Q: How does a nanobody grip a site that mixes greasy helical surfaces, acidic side chains and polar loops? The target is an ankyrin repeat-containing protein from Nostocales, possibly just one domain of it.

Target sequence: MRENQNREQELYDAVVKLDVDAVKELTSDTFNLKHWSFKEWHELLCDSLNPLEKAIQMGNLNIVEILLQTPVGYQNSKKEFILDGIVFASFCGNKKILEALMNYFEGKIDNTYNIIESSLYSASEGGNVEIAKIFIEMKAQLNSFGESGKPLMIAAEKGHIDVVRLLVESGANVDKIEPRYDLDDSAVRLAVINEHWDIVEYLISFIKNSTDKRYAKRNLARIKDKLP

Starting binder: QVQLVESGGGLAKPGGSLRLSCVATGTISGPGDMGWYRQAPGKDRELVAEITVDGDINYADSVKGRFTISRDDAKNAVYLQMSDLKSEDTAVYYCNIKFQFYLVGGRLIEEYWGQGTRVTVSS

Predicted structure:
């Protein structure tokens, strides 16, 4: 076991225990937290979260702020560490922690590396409507090509109707289709596949694509006698 | 959709110069890493030059000192200034944009290609 991996595990354990003094001591030395890179997340020893992500998941702003102030030894960039945290906080739904992470960039974040769209996507995946509103107010592109244009689809797939409503009201294209290997994905198709019938019912009146509209109506009619 | 439109190709004499331009249009979210690749007849596509969002530049050994890459993010454009052209530079040149997108549990690189512009260097 590498020395840095042992120290990361000790830091993780201190975060889980809410041991602020241990977190401060373990972060006072320079060390390389290699596992703060996305490429190596699957190699983490504990539940696939690094210590910052764990602090974010637990909602502990004090520990997050201590981790933010440490110059601890990431060879890459503290910027990448914080960007990963912003995406994760958006998924987890902790607005105060998200704001602390965003304010680290001297009060403002620019859209380097598509962070605004990435964070809207993650808030949509997590069902965090108030955080999704933040990134929409920051002018996130809702309909761009590729993953950055898919917040409506992931919200529909995951069953988050309040986020679906927000995105549609904000101009997300209900008829957007993304090709995949053996089928075309759309928000309503993903909602049907994942049995989110409240979302299917909401989306029908906005669908202009005749194929998707027929698909949604047919499937909703099929299960109508089984709905509560 | 993202569309990449190359221009500036054509016929050149050995020792001559050409300037390739590529403009990205459509609904895009932010700046990406930009580059030029080329494909000569019967060969695989190869990297010519790349410029990252951070401004780091990488050239293929065969073009170092002869080609210069630059970008204009206000226009969503990337350029390749080609000098001291040689017959082995004859190829179709493609521009490329790579966007980094953050996901929970990973990062994704989304890659887009132009249709290509032909460069022919002949005596």
């Amino acid at each position: 076991m590498r020395e840095n991996q042992n120290r990361e595990q000790e830091l993780y354990d201190a975060v889980v225990k809410l041991d602020v003094d241990a977190v401060k001591e373990l972060t006072s030395d320079t060390f390389n937290l290699k596992h703060w890179s996305f490429k190596e997340w699957h190699e983490l020893l504990c539940d696939s979260l690094n210590p910052l992500e764990k602090a974010i998941q637990m909602g502990n702003l004090n520990i997050v702020e201590i981790l933010l102030q440490t110059p601890v030894g990431y060879q890459n960039s503290k910027k990448e560490f914080i960007l990963d945290g912003i995406v994760f906080a958006s998924f987890c739904g902790n607005k105060k922690i998200l704001e602390a992470l965003m304010n680290y960039f001297e009060g403002k974040i620019d859209n380097t590396y598509n962070i605004i769209e990435s964070s809207l996507y993650s808030a949509s995946e997590g069902g965090n409507v108030e955080i999704a509103k933040i990134f929409i107010e920051m002018k996130a592109q809702l309909n761009s090509f590729g993953e950055s244009g898919k917040p409506l689809m992931i919200a529909a797939e995951k069953g988050h109707i309040d986020v679906v409503r927000l995105l549609v009201e904000s101009g997300a294209n209900v008829d957007k289709i993304e090709p995949r290997y053996d089928l075309d994905d759309s928000a309503v198709r993903l909602a049907v596949i994942n049995e989110h019938w409240d979302i299917v019912e909401y989306l029908i009146s906005f669908i202009k694509n005749s194929t998707d509209k027929r698909y949604a109506k047919r499937n909703l009619a099929r299960i109508k006698d089984k709905l509560p | 959709q993202v569309q990449l439109v190359e221009s500036g190709g054509g016929l050149a004499k050995p020792g001559g110069s050409l300037r390739l331009s590529c403009v990205a249009t459509g609904t895009i979210s932010g700046p990406g890493d930009m580059g030029w690749y080329r494909q000569a007849p019967g060969k695989d596509r190869e990297l010519v030059a790349e410029i990252t969002v951070d401004g780091d530049i990488n050239y293929a050994d065969s073009v170092k000192g002869r080609f210069t890459i630059s970008r204009d993010d206000a226009k969503n454009a990337v350029y390749l200034q080609m000098s001291d052209l040689k017959s082995e530079d004859t190829a179709v040149y493609y521009c490329n944009i790579k966007f980094q997108f953050y996901l929970v549990g990973g990062r994704l690189i989304e890659e887009y290609w132009g249709q290509g512009t032909r460069v022919t260097v002949s005596s």

A: It has to cover the greasy surfaces while compensating polar groups for the water they lose. All structures and outcomes here are computed predictions, unverified by measurement. Numbering runs sequentially along each chain, not by an antibody scheme. Each variant carries edits to the template, the best binder so far.

Q: Binder Glu110 lies against target Gly146 and hydrogen-bonds to the backbone of Glu147, near that residue's negative charge. Is asparagine in place of Glu110 likely to gain or lose affinity?

A: It is likely to lose affinity, and no reliable pose emerges. The backbone bond may be worth more than relief from charge repulsion.

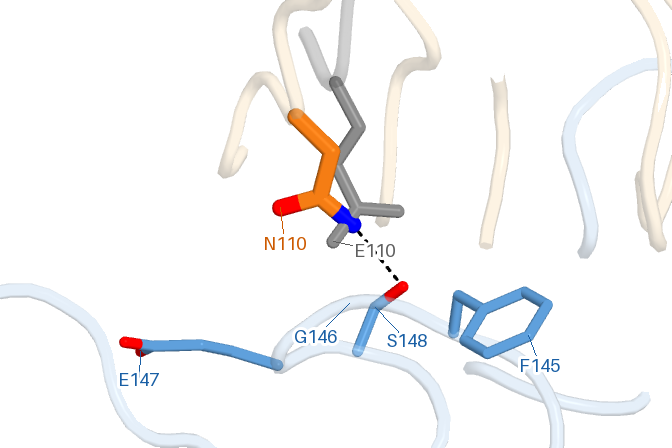
Asparagine (orange) in place of Glu110 (gray), with target Gly146 and Glu147 in blue. Only one of the repeated predictions is pictured each time, with dashes for its possible hydrogen bonds; a bond that most other predictions lack is treated as absent in the text.

Q: Binder Gln100 touches target Tyr113 and bonds through its backbone to Asn114. Binder Tyr102 touches target Leu83, Asp84, Val87, Tyr113 and Ile115, with a backbone bond to Ser118. Are lysine in place of Gln100 and isoleucine in place of Tyr102 expected to enhance or reduce affinity?

A: They are expected to enhance it, and this becomes the template. Lys100 adds a backbone-to-backbone bond with target Asn114, while Ile102 gives up only Asp84 and Ile115. Positive charge may suit this acidic site, and isoleucine its greasy patch, but neither edit is isolated.

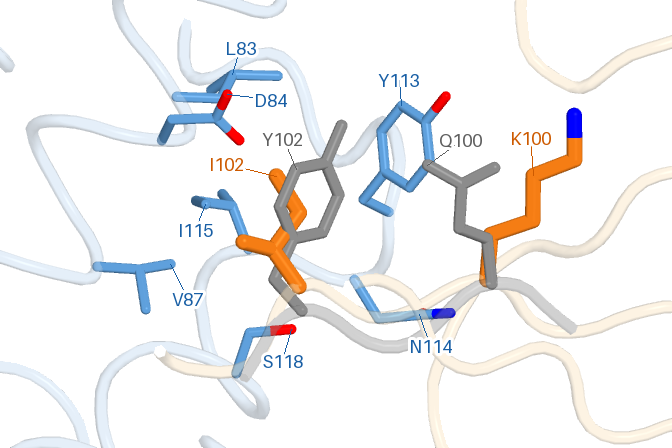
Lysine in place of Gln100 and isoleucine in place of Tyr102, with target Leu83, Val87, Tyr113 and Asn114.

Q: Binder Arg107 forms salt bridges with target Glu80 and Asp84 and rests on Tyr113. Does tryptophan in its place tighten or loosen the modelled complex?

A: It loosens the modelled complex. Tryptophan touches target Glu80 and Tyr113 but cannot pair with the acids, which probably explains the loss.

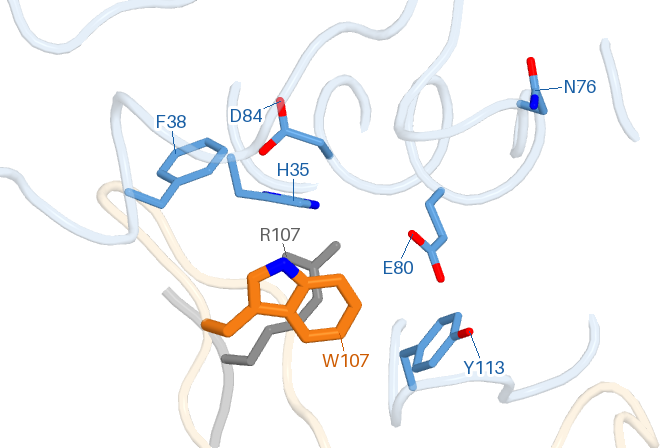
Tryptophan in place of Arg107, with target Glu80, Asp84 and Tyr113.

Q: Binder Ile28 grazes target Gln141, and binder Phe101 meets target Asn114 and Ser148. Do phenylalanine in place of Ile28 and tyrosine in place of Phe101 make a better binder?

A: No, the two designs are predicted to be on par, so the template stays. Phe28 only brushes target Gln141 and Ser144, while Tyr101 keeps Asn114. Exchanging one aromatic ring for another seems tolerable.

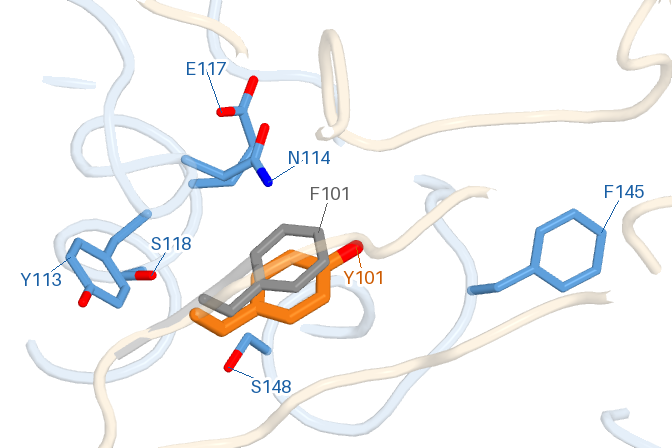
Tyrosine in place of Phe101, with target Asn114 and Ser148.

Q: Binder Ser29 hydrogen-bonds to target Ser144, Ile102 covers the target's Leu83 and Val87 patch, and Arg107 pairs with its acids. Do asparagine in place of Ser29, phenylalanine in place of Ile102 and asparagine in place of Arg107 reduce binding?

A: Yes, predicted binding falls sharply, with no dependable pose. Losing arginine's charge plausibly contributes, though the edits cannot be separated.

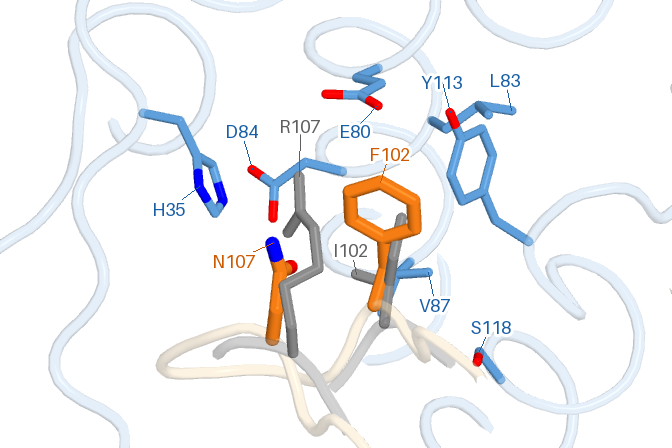
Phenylalanine in place of Ile102 and asparagine in place of Arg107, with target Glu80, Leu83, Asp84 and Val87.

Q: Binder Ser29 bonds to target Ser144, Val104 sits against target Phe88 and Phe91, and Gly106 skims target Phe38. Is the binder improved by glutamine in place of Ser29, isoleucine in place of Val104 and aspartate in place of Gly106?

A: It appears not; predicted binding worsens. Gln29 touches target Ser144 and bonds to the Phe145 backbone, Ile104 keeps valine's partners, and Asp106 finds no lasting contact. An added acid may be unwelcome near an acidic surface, but the contacts identify no clear cause.

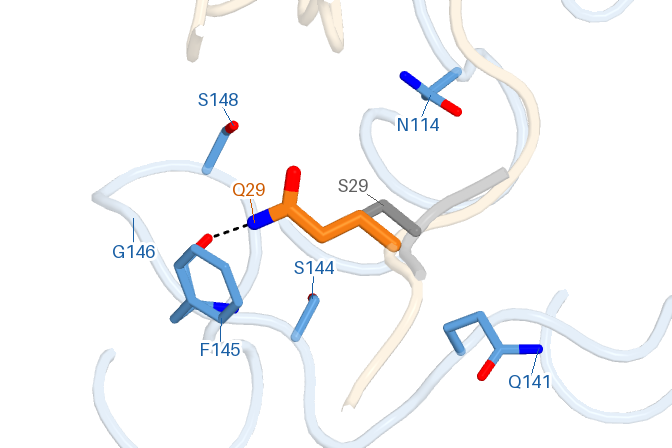
Glutamine in place of Ser29, with target Ser144 and Phe145.

Q: Binder Ile28 grazes target Gln141, and Gly105 skims target Phe38 and His42. Binder Glu110 touches target Gly146 and bonds to Glu147 and Ser148. Is a variant with phenylalanine in place of Ile28, alanine in place of Gly105 and lysine in place of Glu110 likely to gain or lose affinity?

A: It is likely to lose a great deal, and its placement is uncertain. Lysine's side chain cannot accept hydrogen bonds as glutamate's does, although the other edits may share the blame.

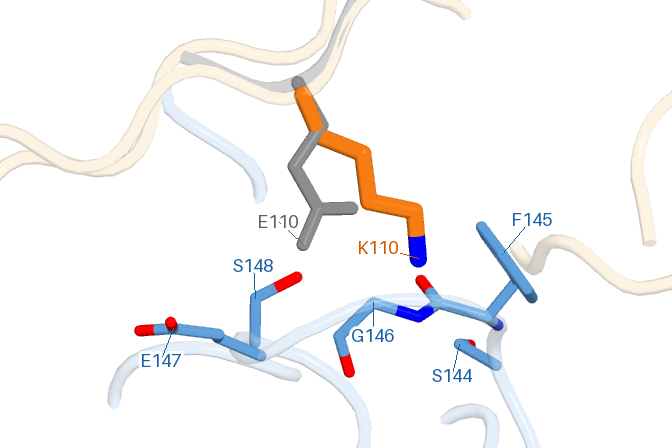
Lysine in place of Glu110, laid onto the template's pose beside target Gly146, Glu147 and Ser148.

Q: Binder Pro31 rests on target Asn111, and Ile102 on target Leu83, Val87 and Tyr113. Are isoleucine in place of Pro31 and tyrosine in place of Ile102 expected to enhance or reduce affinity?

A: They are expected to reduce it. Ile31 makes only glancing contacts, Tyr102 regains target Asp84 and Ile115, and binder Lys100 loses its backbone-to-backbone bond with target Asn114. Either edit might shift the binder's loops unfavorably.

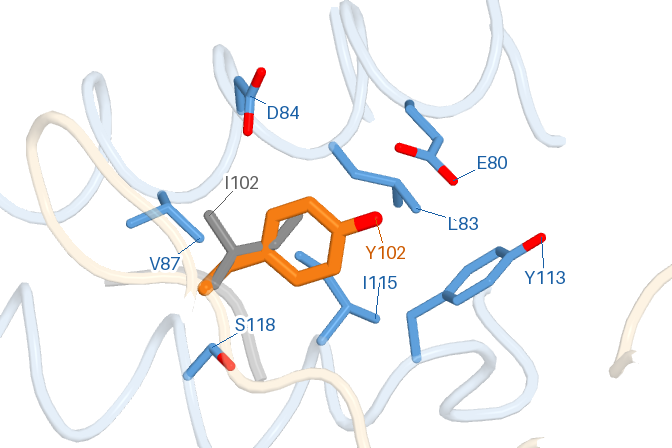
Tyrosine in place of Ile102, with target Leu83, Asp84, Val87 and Ile115.

Q: Binder Gly30 bonds through its backbone to target Asn114, Pro31 touches target Asn111, and Leu103 touches target Tyr121. Do isoleucine in place of Gly30, tyrosine in place of Pro31 and isoleucine in place of Leu103 tighten or loosen the complex?

A: They tighten the modelled complex, and all are carried forward. Tyr31 keeps target Asn111 and takes over the backbone bond to Asn114. Ile30 has no stable partner, and Ile103 just reaches target Val87. Replacing proline frees a backbone NH, which may help, but the credit belongs to the set.

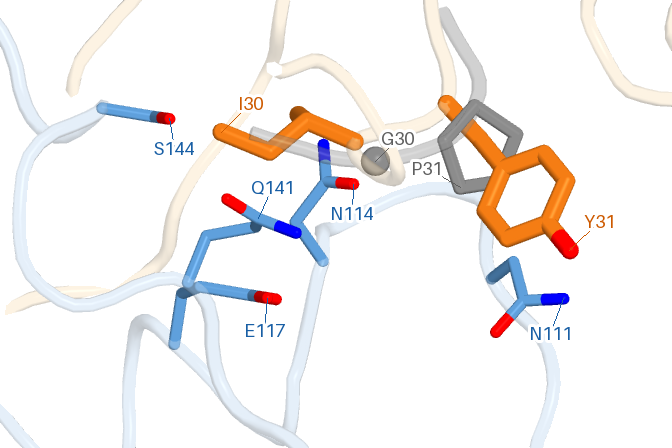
Isoleucine in place of Gly30 and tyrosine in place of Pro31, with target Asn111 and Asn114.

Q: Binder Glu110 now lies against target Gly146 and bonds to its backbone. Does asparagine in place of Glu110 make a better binder on this template?

A: No, it is predicted to be far poorer, with no trustworthy pose. The shorter, neutral amide probably cannot replace the carboxylate at this loop.

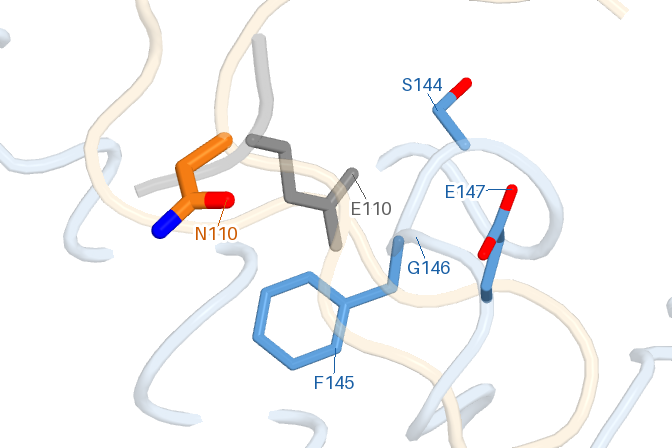
Asparagine in place of Glu110, laid onto the template's pose near target Gly146.

Q: Binder Phe99 lightly touches target Asn114, while Glu110 holds target Gly146. Does histidine in place of Phe99, together with asparagine in place of Glu110, reduce binding?

A: Yes, predicted binding drops steeply, and the pose is again unresolved. The asparagine edit does that alone, so little can be said about histidine.

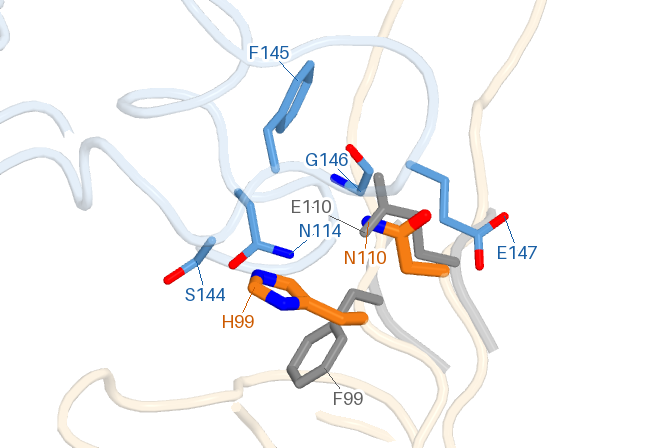
Histidine in place of Phe99 and asparagine in place of Glu110, laid onto the template's pose near target Asn114 and Gly146.

Q: Here binder Arg107 pairs with target Asp84 and leans on Phe38 and Tyr113. Is the binder improved by serine in place of Arg107?

A: It appears not; computed binding is much worse, and no convincing pose is found. Serine presumably lacks both the reach and the charge needed.

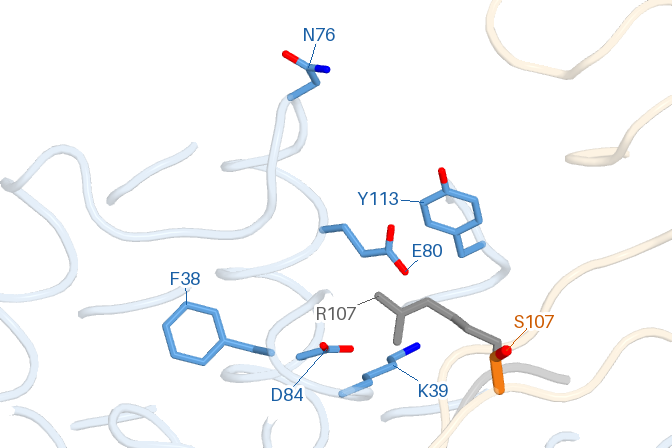
Serine in place of Arg107, with target Phe38, Asp84 and Tyr113.

Q: Binder Lys100 lies on target Tyr113, with a backbone bond to Asn114. Is serine in place of Lys100 likely to gain or lose affinity?

A: It is likely to lose much of it. Serine keeps those contacts, though binder Arg107 slips off target Tyr113, so the contacts explain little. Lysine's length or charge may matter.

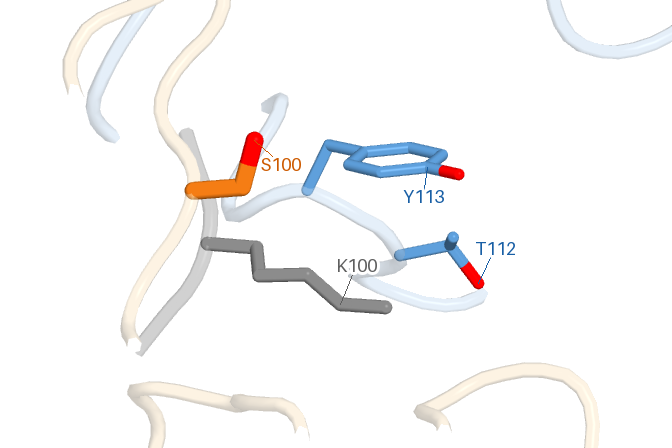
Serine in place of Lys100, with target Thr112 and Tyr113.

Q: Binder Ile28 has no persistent target contact in this template. Is threonine in its place expected to enhance or reduce affinity?

A: It is expected to enhance it, and it joins the template. Thr28 nestles against target Gln141, hydrogen-bonding through backbone and side chain, and binder Arg107 regains its salt bridge with target Glu80. The hydroxyl likely offers glutamine's amide a partner that isoleucine cannot.

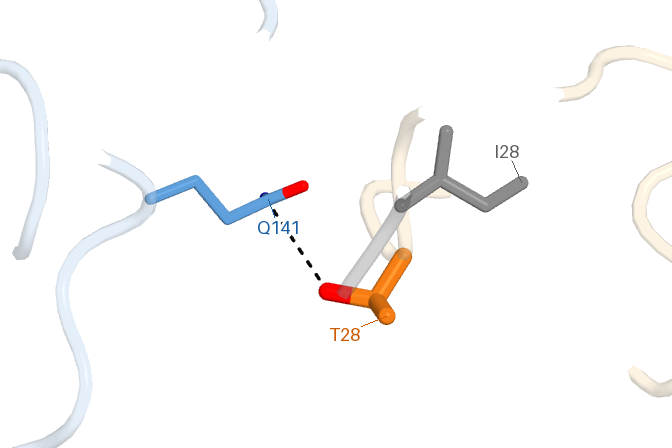
Threonine in place of Ile28, with target Gln141.

Q: Binder Phe101 presses against target Asn114 and Phe145. Does leucine in its place tighten or loosen the complex?

A: It greatly loosens the modelled complex. Leucine meets target Glu117 and Ser118 instead, and the binder's N-terminus loses target Ser144, Phe145 and Lys176. An aromatic ring may be needed to seat the binder against these loops, consistent with the tolerated tyrosine.

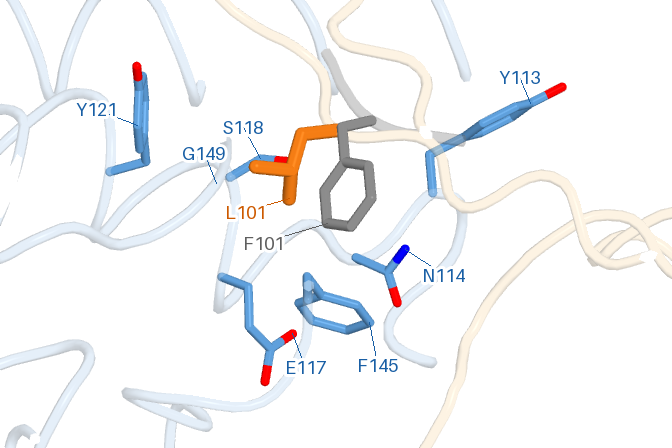
Leucine in place of Phe101, with target Asn114, Glu117, Ser118 and Phe145.

Q: Which design is best overall?

A: The binder carrying Thr28, Ile30, Tyr31, Lys100, Ile102 and Ile103. It is predicted to bind far better than the start, with a confidently modelled interface.

Its sequence: QVQLVESGGGLAKPGGSLRLSCVATGTTSIYGDMGWYRQAPGKDRELVAEITVDGDINYADSVKGRFTISRDDAKNAVYLQMSDLKSEDTAVYYCNIKFKFIIVGGRLIEEYWGQGTRVTVSS

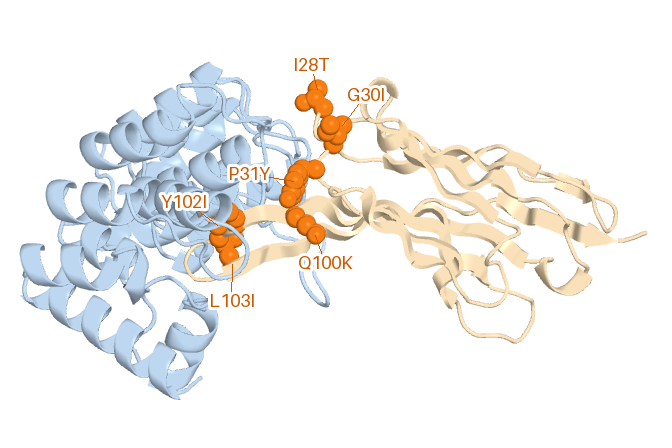
The final complex, with the target pale blue, the binder pale orange and the changed side chains as orange spheres.

Q: What does this target want from a binder?

A: In the binder's CDR3 loop, the predictions favor arginine at 107 for target Glu80 and Asp84, glutamate at 110 for the backbone around target Gly146, lysine at 100 along target Tyr113, and an aromatic ring at 101 against target Asn114 and Phe145. Aliphatic Ile102 and Val104 cover the target's greasy helical surface, though their support comes only from combined edits.

In CDR1, they favor a small hydrogen-bonding side chain, threonine, at 28 for target Gln141 and, less certainly, tyrosine at 31 beside target Asn114. They argue against removing the charge at binder positions 107 or 110, shrinking 100 to serine, or giving up the ring at 101.